Interviewer: The target is a response regulator, with this sequence: MVISADNLNLPQASESRRRVLIAEDEILIRMDIADTLREQGWEVVEAGTADDALAVLARDQQLEMVLTDVHMPGSHTGLDLARMVKQSYRHIKVAVMSGQHRPSDDDRNLFDLFLQKPVPNIVSALSPLADNIDD

The starting binder is a nanobody: EVQLLESGGGEVQPGGSLRLSCAASGFTSSDDPQHWYRQAPGKQREWVSTIWINGVAVYAESVKGRFTISRDNAKNTLYLQMSSLRAEDTAVYYCARATPENYRRRVWGQGTLVTVKP

Co-folded model of the target and the binder:
């Protein structure tokens, strides 16, 4: 009996899937990041606002990381999202990205990683943080 | 250990209102997200609403505009104000909490029954 190549393309249940929530309002940027991470075997959940991200976080119990843009439209910013995650779900790692300035020293406790956009290799940037999830 | 006890369920006419309460005892933190879930007969338990730190509330699409989650930290009590109730809202309602150490773990109450009469 020969196992088909289709079974080899599926993620194995015994390997940890890196599961990340991407909160980014610019659809082309979000799709590019999501597609790049999915090509490397990551599970990606997408949200276009911080409010949608919070709804995902409320019910998705498999998330290990949040990647959020600092500036998003709506009632809350990406830094508001980061603060809530760090205060409520301490085991989730938080990465923040921005096209302008890195956040002030007052905000440095809100995240584990800051990324200046454009991020030329998102996989390389996030992998060290993902590898430390078990810590 | 934290213990949760729901109350305020009962029978109500369609279009009616109820307010559910969830009293917590034992160690709690105001930073813990607090949730309402429900389970209709023969169905899986489904998420209804969550209140985050600082009072930020999120809702399942099926209840938006009709239900309001709130809490009173001084009384260590979570609330769900339900209005415009429909037959499909008939369910046992549960409150739940996650902890900052592991959001995958839930502490659950025993539930309170809401019946919306036909």
């Amino acid at each position: 009996m020969v196992i088909s190549a289709d079974n080899l393309n599926l993620p194995q249940a015994s390997e940890s899937r890196r599961r990340v929530l991407i909160a980014e309002d610019e659809i082309l940027i979000r799709m590019d990041i999501a597609d790049t991470l999915r090509e490397q075997g990551w599970e990606v959940v997408e949200a276009g606002t911080a409010d949608d991200a919070l709804a995902v976080l409320a019910r998705d119990q498999q998330l290990e990381m949040v990647l959020t843009d600092v500036h998003m439209p709506g009632s809350h910013t990406g830094l508001d999202l980061a603060r809530m995650v760090k205060q409520s779900y301490r085991h989730i790692k938080v990465a923040v990205m921005s096209g302008q300035h890195r956040p002030s020293d007052d905000d440095r406790n809100l995240f584990d990683l800051f990324l200046q956009k454009p991020v030329p290799n998102i996989v390389s940037a996030l992998s060290p943080l993902a590898d430390n999830i078990d810590d | 250990e934290v213990q949760l006890l729901e109350s305020g369920g009962g029978e109500v006419q369609p279009g009616g209102s109820l307010r559910l309460s969830c009293a917590a005892s034992g160690f709690t933190s105001s930073d813990d997200p607090q949730h309402w879930y429900r389970q209709a007969p023969g169905k899986q338990r489904e998420w209804v609403s969550t209140i985050w730190i600082n009072g930020v509330a999120v809702y399942a699409e099926s209840v938006k505009g009709r239900f309001t989650i709130s809490r009173d930290n001084a009384k260590n009590t979570l609330y769900l104000q339900m209005s415009s109730l429909r037959a499909e809202d008939t369910a046992v309602y549960y409150c739940a909490r996650a902890t900052p150490e592991n959001y995958r773990r839930r502490v659950w109450g025993q539930g309170t029954l809401v019946t919306v009469k036909p």

All structures and effects on binding here are computed predictions, not measurements.

The first step is R to N at binder position 104. What happens?

Designer: R104, in CDR3, lies against target Q61 and hydrogen-bonds to target H91 and the L63 backbone. With asparagine, predicted affinity decreases, and no reliable binding pose emerges. The shorter side chain probably cannot span this loop region. The start remains the working design.

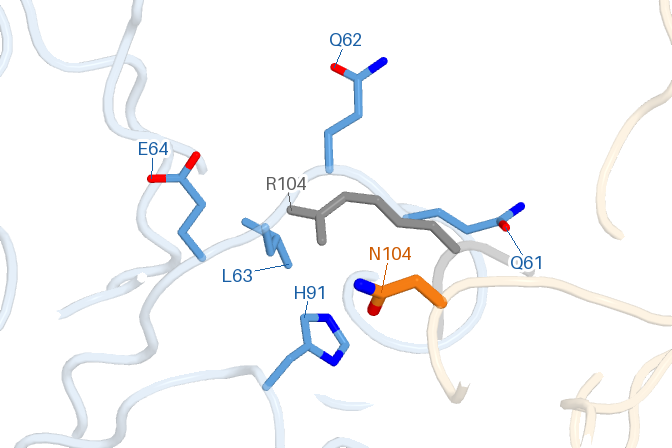
R to N at position 104, with the old side chain gray, the new one orange, and target residues including Q61, L63 and H91 blue. These views use one predicted model apiece and draw its polar contacts as dashes; the description keeps to bonds found in a majority of the models.

Interviewer: What about H to Y at position 35?

Designer: H35, in CDR1, only grazes target A58 and Y89. Predicted affinity decreases, so histidine stays. The variant cannot be placed with confidence; there may be too little room for a larger ring.

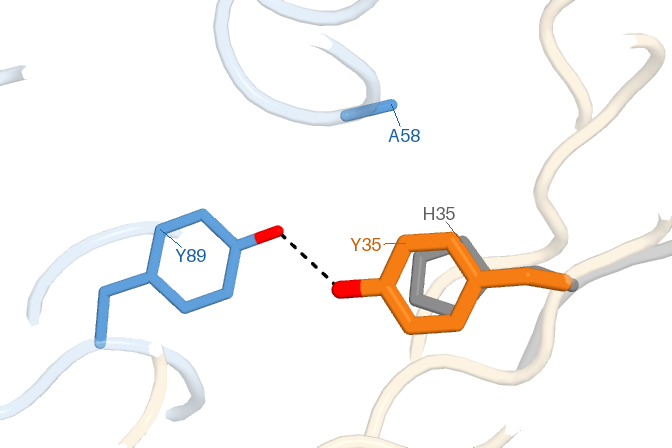
H to Y at position 35, near target A58 and Y89.

Interviewer: And W to Y at position 52?

Designer: W52, in CDR2, covers a largely hydrophobic target patch of L54, L57, A58, M84, S88 and Y89. Predicted affinity increases, and the edit enters the working design. Tyrosine still rests on L54, M84, S88 and Y89, and adds hydrogen bonds to Y89 and the L54 backbone. Binder N54 also gains contact with target M84, while binder D31 and I53 lose their hold on target S88 and Q87. The patch seems to suit a ring whose hydroxyl can satisfy its polar groups.

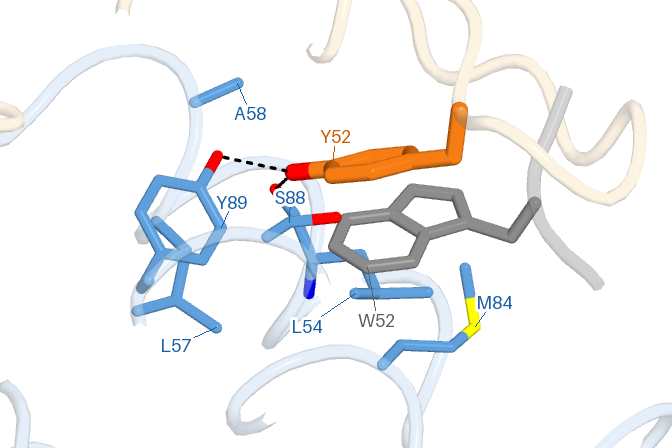
W to Y at position 52, with target L54, M84, S88 and Y89.

Interviewer: What does Y to D at position 103 do?

Designer: In the working design, Y103 of CDR3 leans on target H91. The edit increases predicted affinity and is carried forward. Aspartate sits against target Y89, R90 and H91, forming a salt bridge with R90 and hydrogen bonds to the H91 side chain and the R90 and H91 backbone. Binder D32 also pairs with R90, and binder Y37 bonds to the target A58 backbone. A small acid probably complements this basic loop better than a bulky ring.

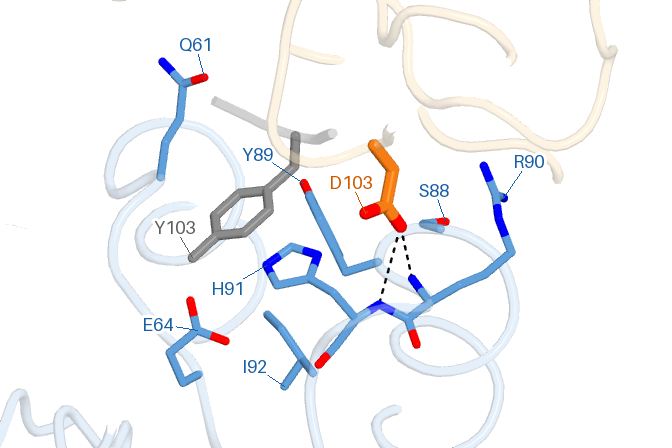
Y to D at position 103, beside target Y89, R90 and H91.

Interviewer: How about D to Y at position 31 together with R to K at position 104?

Designer: Binder D31 just brushes target Q87 and S88, while R104 now forms a salt bridge with target E64 and touches H91. Predicted affinity decreases sharply, and neither edit is kept. There is no trustworthy pose to inspect. Retaining the positive charge is not enough in this pair, but either edit could be responsible.

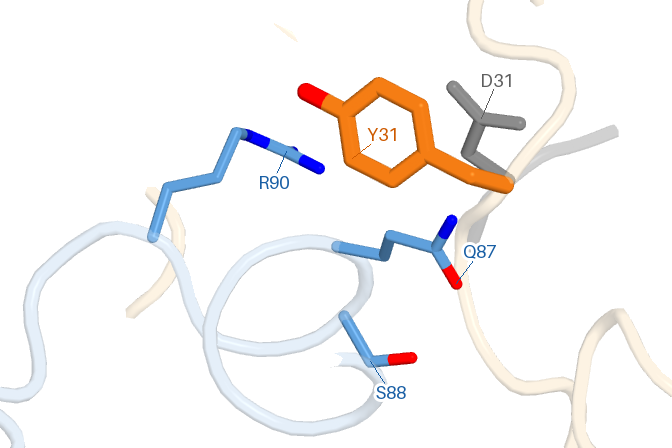
D to Y at position 31, with the variant laid onto the earlier design's pose near target Q87, S88 and R90.

Interviewer: What comes of D to P at position 103 with R to N at position 106?

Designer: D103 holds the target loop from Y89 to H91, and R106, also in CDR3, hydrogen-bonds to target Q61 and the A58 backbone. Predicted affinity decreases, so both edits are dropped. Proline retains only contact with H91, asparagine hardly reaches Q61, and binder H35 and Y37 lose their contacts with A58. The missing polar bonds are a likely cause, though the edits cannot be judged separately.

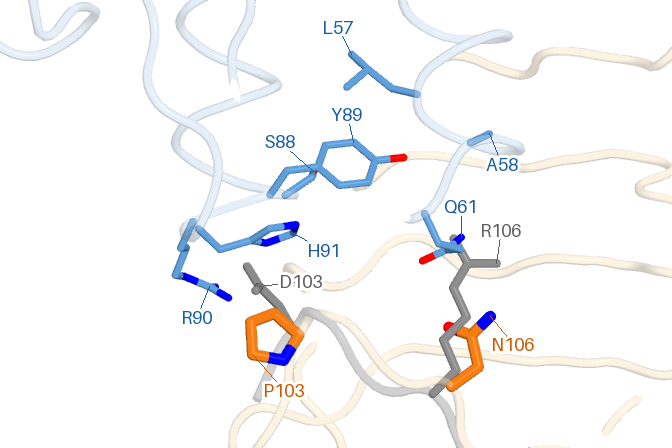
D to P at position 103 and R to N at position 106, with target A58, Q61, R90 and H91.

Interviewer: And V to L at position 58?

Designer: Binder V58, in CDR2, rests on L54 and A55 of a target helix. Predicted affinity is about the same, and valine stays. Leucine additionally reaches target D51, but binder D103 loses some contact with target R90 and H91, which may offset the gain.

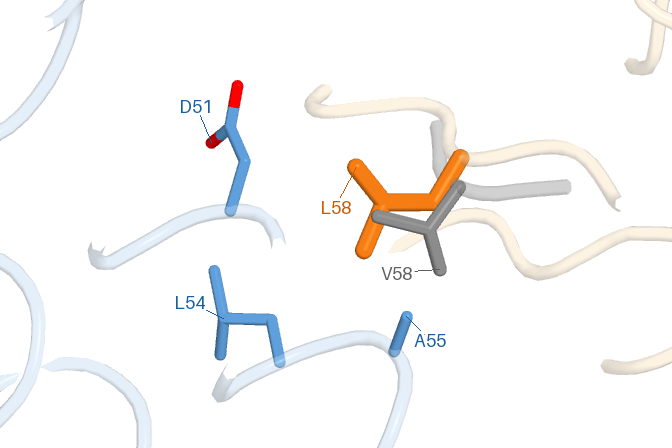
V to L at position 58, beside target D51, L54 and A55.

Interviewer: How does R to Q at position 104 fare?

Designer: The arginine pairs with target E64 and lies against H91. Here predicted affinity decreases, and the edit is set aside. Glutamine still touches H91 but has no charge for the salt bridge, a plausible reason for the loss. Binder P33 also loses contact with target Y89, and binder D103 with H91.

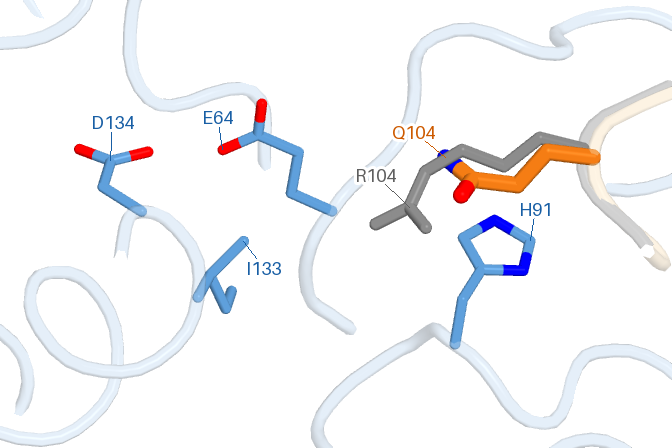
R to Q at position 104, near target E64 and H91.

Interviewer: What about Y to W at position 52?

Designer: Y52 sits in the hydrophobic patch, bonded to target Y89 and the L54 backbone. Restoring tryptophan brings a large decrease in predicted affinity, so tyrosine stays. Tryptophan covers the patch and reaches target L57, but makes neither hydrogen bond, and binder D103 loses some contact with target R90 and H91. This supports the idea that the hydroxyl matters more than extra ring surface.

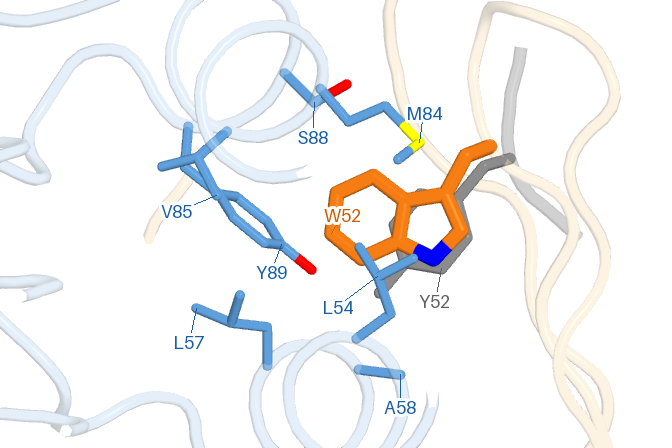
Y to W at position 52, with target L54, L57, M84 and Y89.

Interviewer: And N to L at position 54?

Designer: Binder N54, in CDR2, touches target M84. Predicted affinity is essentially unchanged, and the edit is not adopted. Leucine finds no lasting contact. Binder I53 picks up target M84 and Q87 while binder Y52 loses M84, so the packing seems merely redistributed.

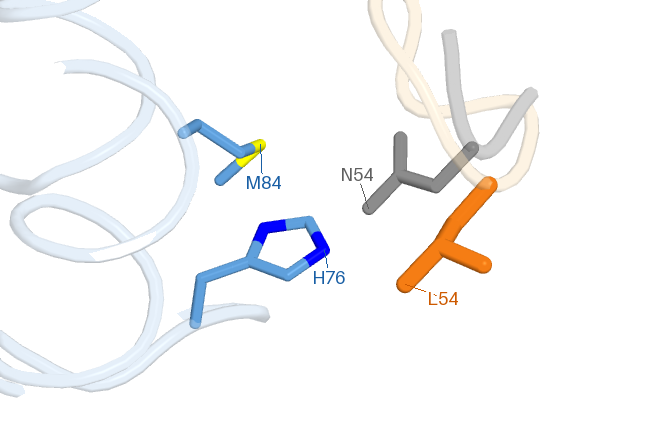
N to L at position 54, near target H76 and M84.

Interviewer: What happens with R to V at position 106?

Designer: R106 lies along target Q61 and hydrogen-bonds to it and to the A58 backbone. Predicted affinity decreases steeply, so arginine is retained. Valine makes no consistent contact, and the binder shifts, losing the contact of its V56 with target M84 and the salt bridge of its D103 with target R90. The long polar side chain probably helps fix the binder's orientation.

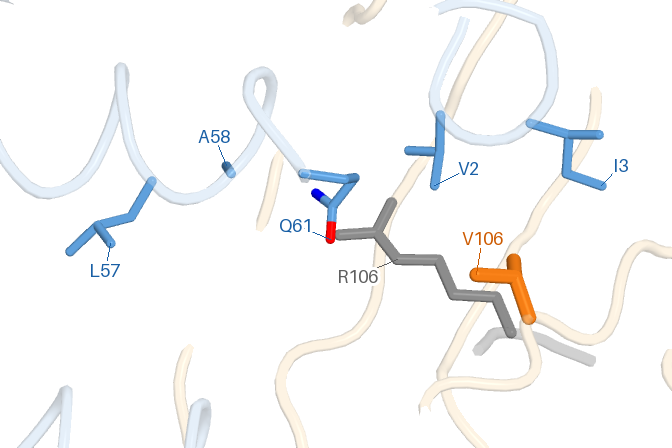
R to V at position 106, with target L57, A58 and Q61.

Interviewer: This step combines P to M at position 33 and I to P at position 53. What is the result?

Designer: P33, in CDR1, sits on target S88 and Y89, and I53, in CDR2, only skims target Q87. Predicted affinity increases, and both edits join the working design. M33 keeps the same partners, and P53 just brushes S88. The gains lie elsewhere: binder P100 settles against target S88 and R90, with a hydrogen bond between its backbone and that of R90. Binder D32 loses its salt bridge to R90, and binder H35 and Y37 lose their contacts with target A58. The pair may act indirectly by reseating CDR3, and neither edit can be credited alone.

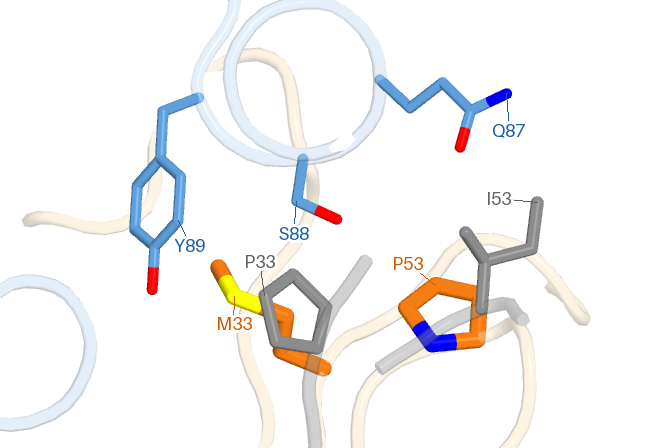
P to M at position 33 and I to P at position 53, near target Q87, S88 and Y89.

Interviewer: How about R to Y at position 104?

Designer: R104 now hydrogen-bonds to the backbone of target Q61 and L63. With tyrosine, predicted affinity decreases greatly, and the edit is discarded. No dependable pose is found. A rigid ring presumably cannot replace arginine's flexible reach and hydrogen-bond donors.

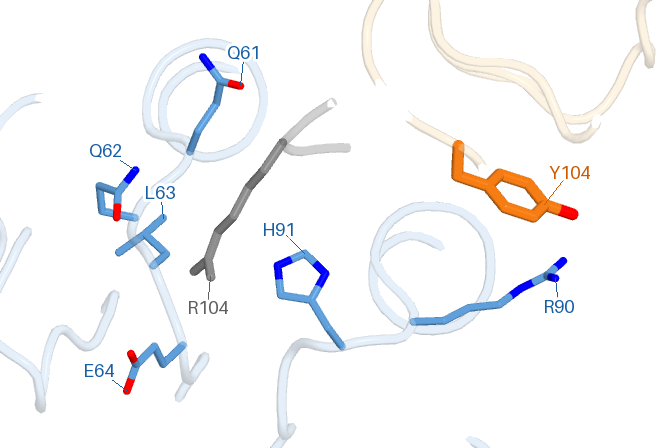
R to Y at position 104, with the variant laid onto the earlier design's pose near target Q61, L63 and H91.

Interviewer: And E to W at position 101 with D to L at position 103?

Designer: In CDR3, E101 now forms the salt bridge with target R90, and D103 rests on target Y89. The pair causes a large decrease in predicted affinity and is not kept. Tryptophan scarcely meets R90, leucine touches target Y89 and H91, and binder R104 loses its bond to target L63. Removing both acids beside a basic loop is the likely cost, though each edit's share is unknown.

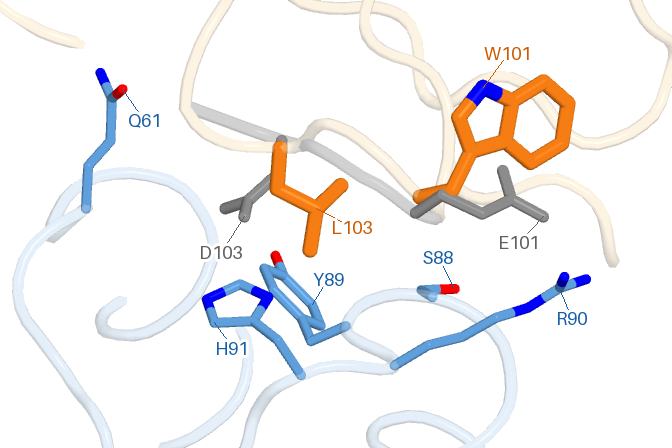
E to W at position 101 and D to L at position 103, beside target Y89, R90 and H91.

Interviewer: What does V to F at position 56 do?

Designer: V56, in CDR2, contacts target H76 and M84. Predicted affinity holds roughly level, and valine remains. Phenylalanine keeps those partners and extends to target D51 and L54. The contacts do not explain why this brings no gain.

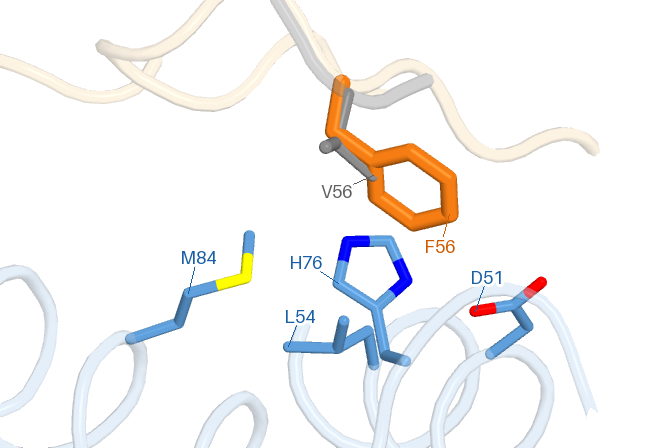
V to F at position 56, with target D51, L54, H76 and M84.

Interviewer: What about Y to I at position 52 with R to H at position 104?

Designer: Y52 packs into its patch and bonds to target L54 and Y89, while R104 holds the backbone of target Q61 and L63. Predicted affinity decreases sharply, leaving the working design as it is. The variant has no convincing pose. Isoleucine lacks the ring and hydroxyl, and histidine lacks the reach, so either or both could be at fault.

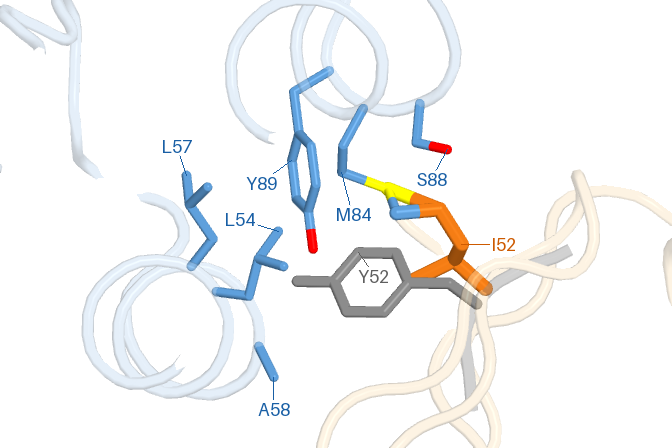
Y to I at position 52, with target L54, M84, S88 and Y89.

Interviewer: And T to Y at position 99?

Designer: T99, in CDR3, makes only glancing contact with target S88. There is no clear change in predicted affinity, so threonine stays. Tyrosine engages S88 just as lightly, which may explain the result, although binder E101 loses its packing against target R90 and binder R106 its bond to target A58.

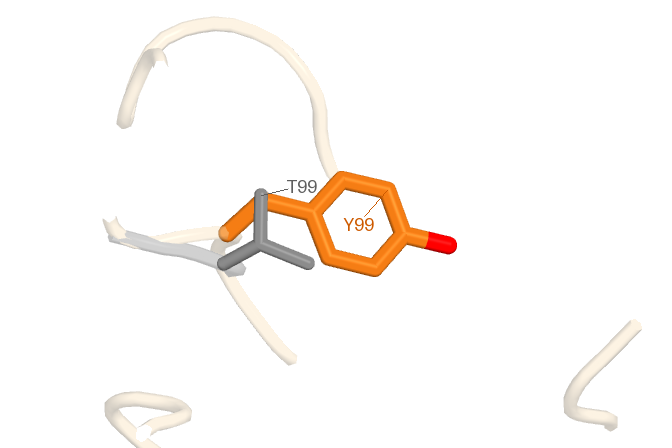
T to Y at position 99, with no target residue close enough to be drawn.

Interviewer: Which design is best overall?

Designer: It is the working design carrying P to M at position 33, W to Y at position 52, I to P at position 53 and Y to D at position 103. Its predicted affinity is far higher than the start's, and its interface is modelled with confidence. Its sequence is: EVQLLESGGGEVQPGGSLRLSCAASGFTSSDDMQHWYRQAPGKQREWVSTIYPNGVAVYAESVKGRFTISRDNAKNTLYLQMSSLRAEDTAVYYCARATPENDRRRVWGQGTLVTVKP

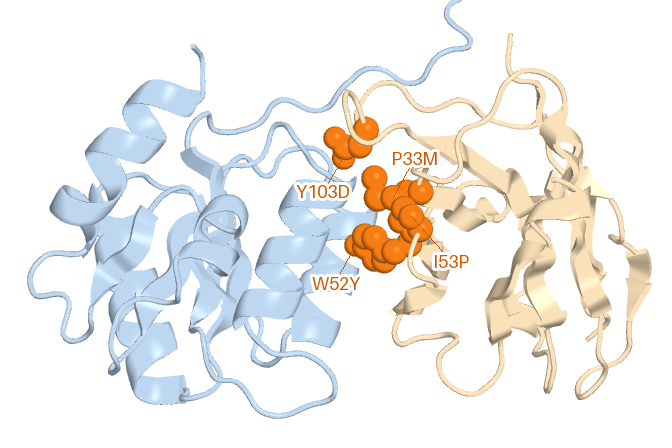
The whole final complex, with the target pale blue, the binder pale orange, and side chains that differ from the start as orange spheres.

Interviewer: So what does this target want from a binder?

Designer: On the target's helices, the predictions favor tyrosine at binder position 52, combining hydrophobic packing with hydrogen bonds to target Y89 and the L54 backbone. Binder W47, T50, V56 and V58 supply the surrounding packing, and larger side chains at 56 or 58 add contact without a predicted benefit. Binder M33 and P53 are favored as a pair.

At the target's loops, they favor a polar CDR3. Near target R90, that means acids at binder positions 101 and 103, with the P100 backbone close enough to hydrogen-bond. Near target A58, Q61 and L63, it means arginines at binder positions 104 and 106, long enough to reach the target's backbone. The predictions argue against replacing either arginine, giving up the tyrosine at 52, or exchanging both acids for hydrophobic side chains.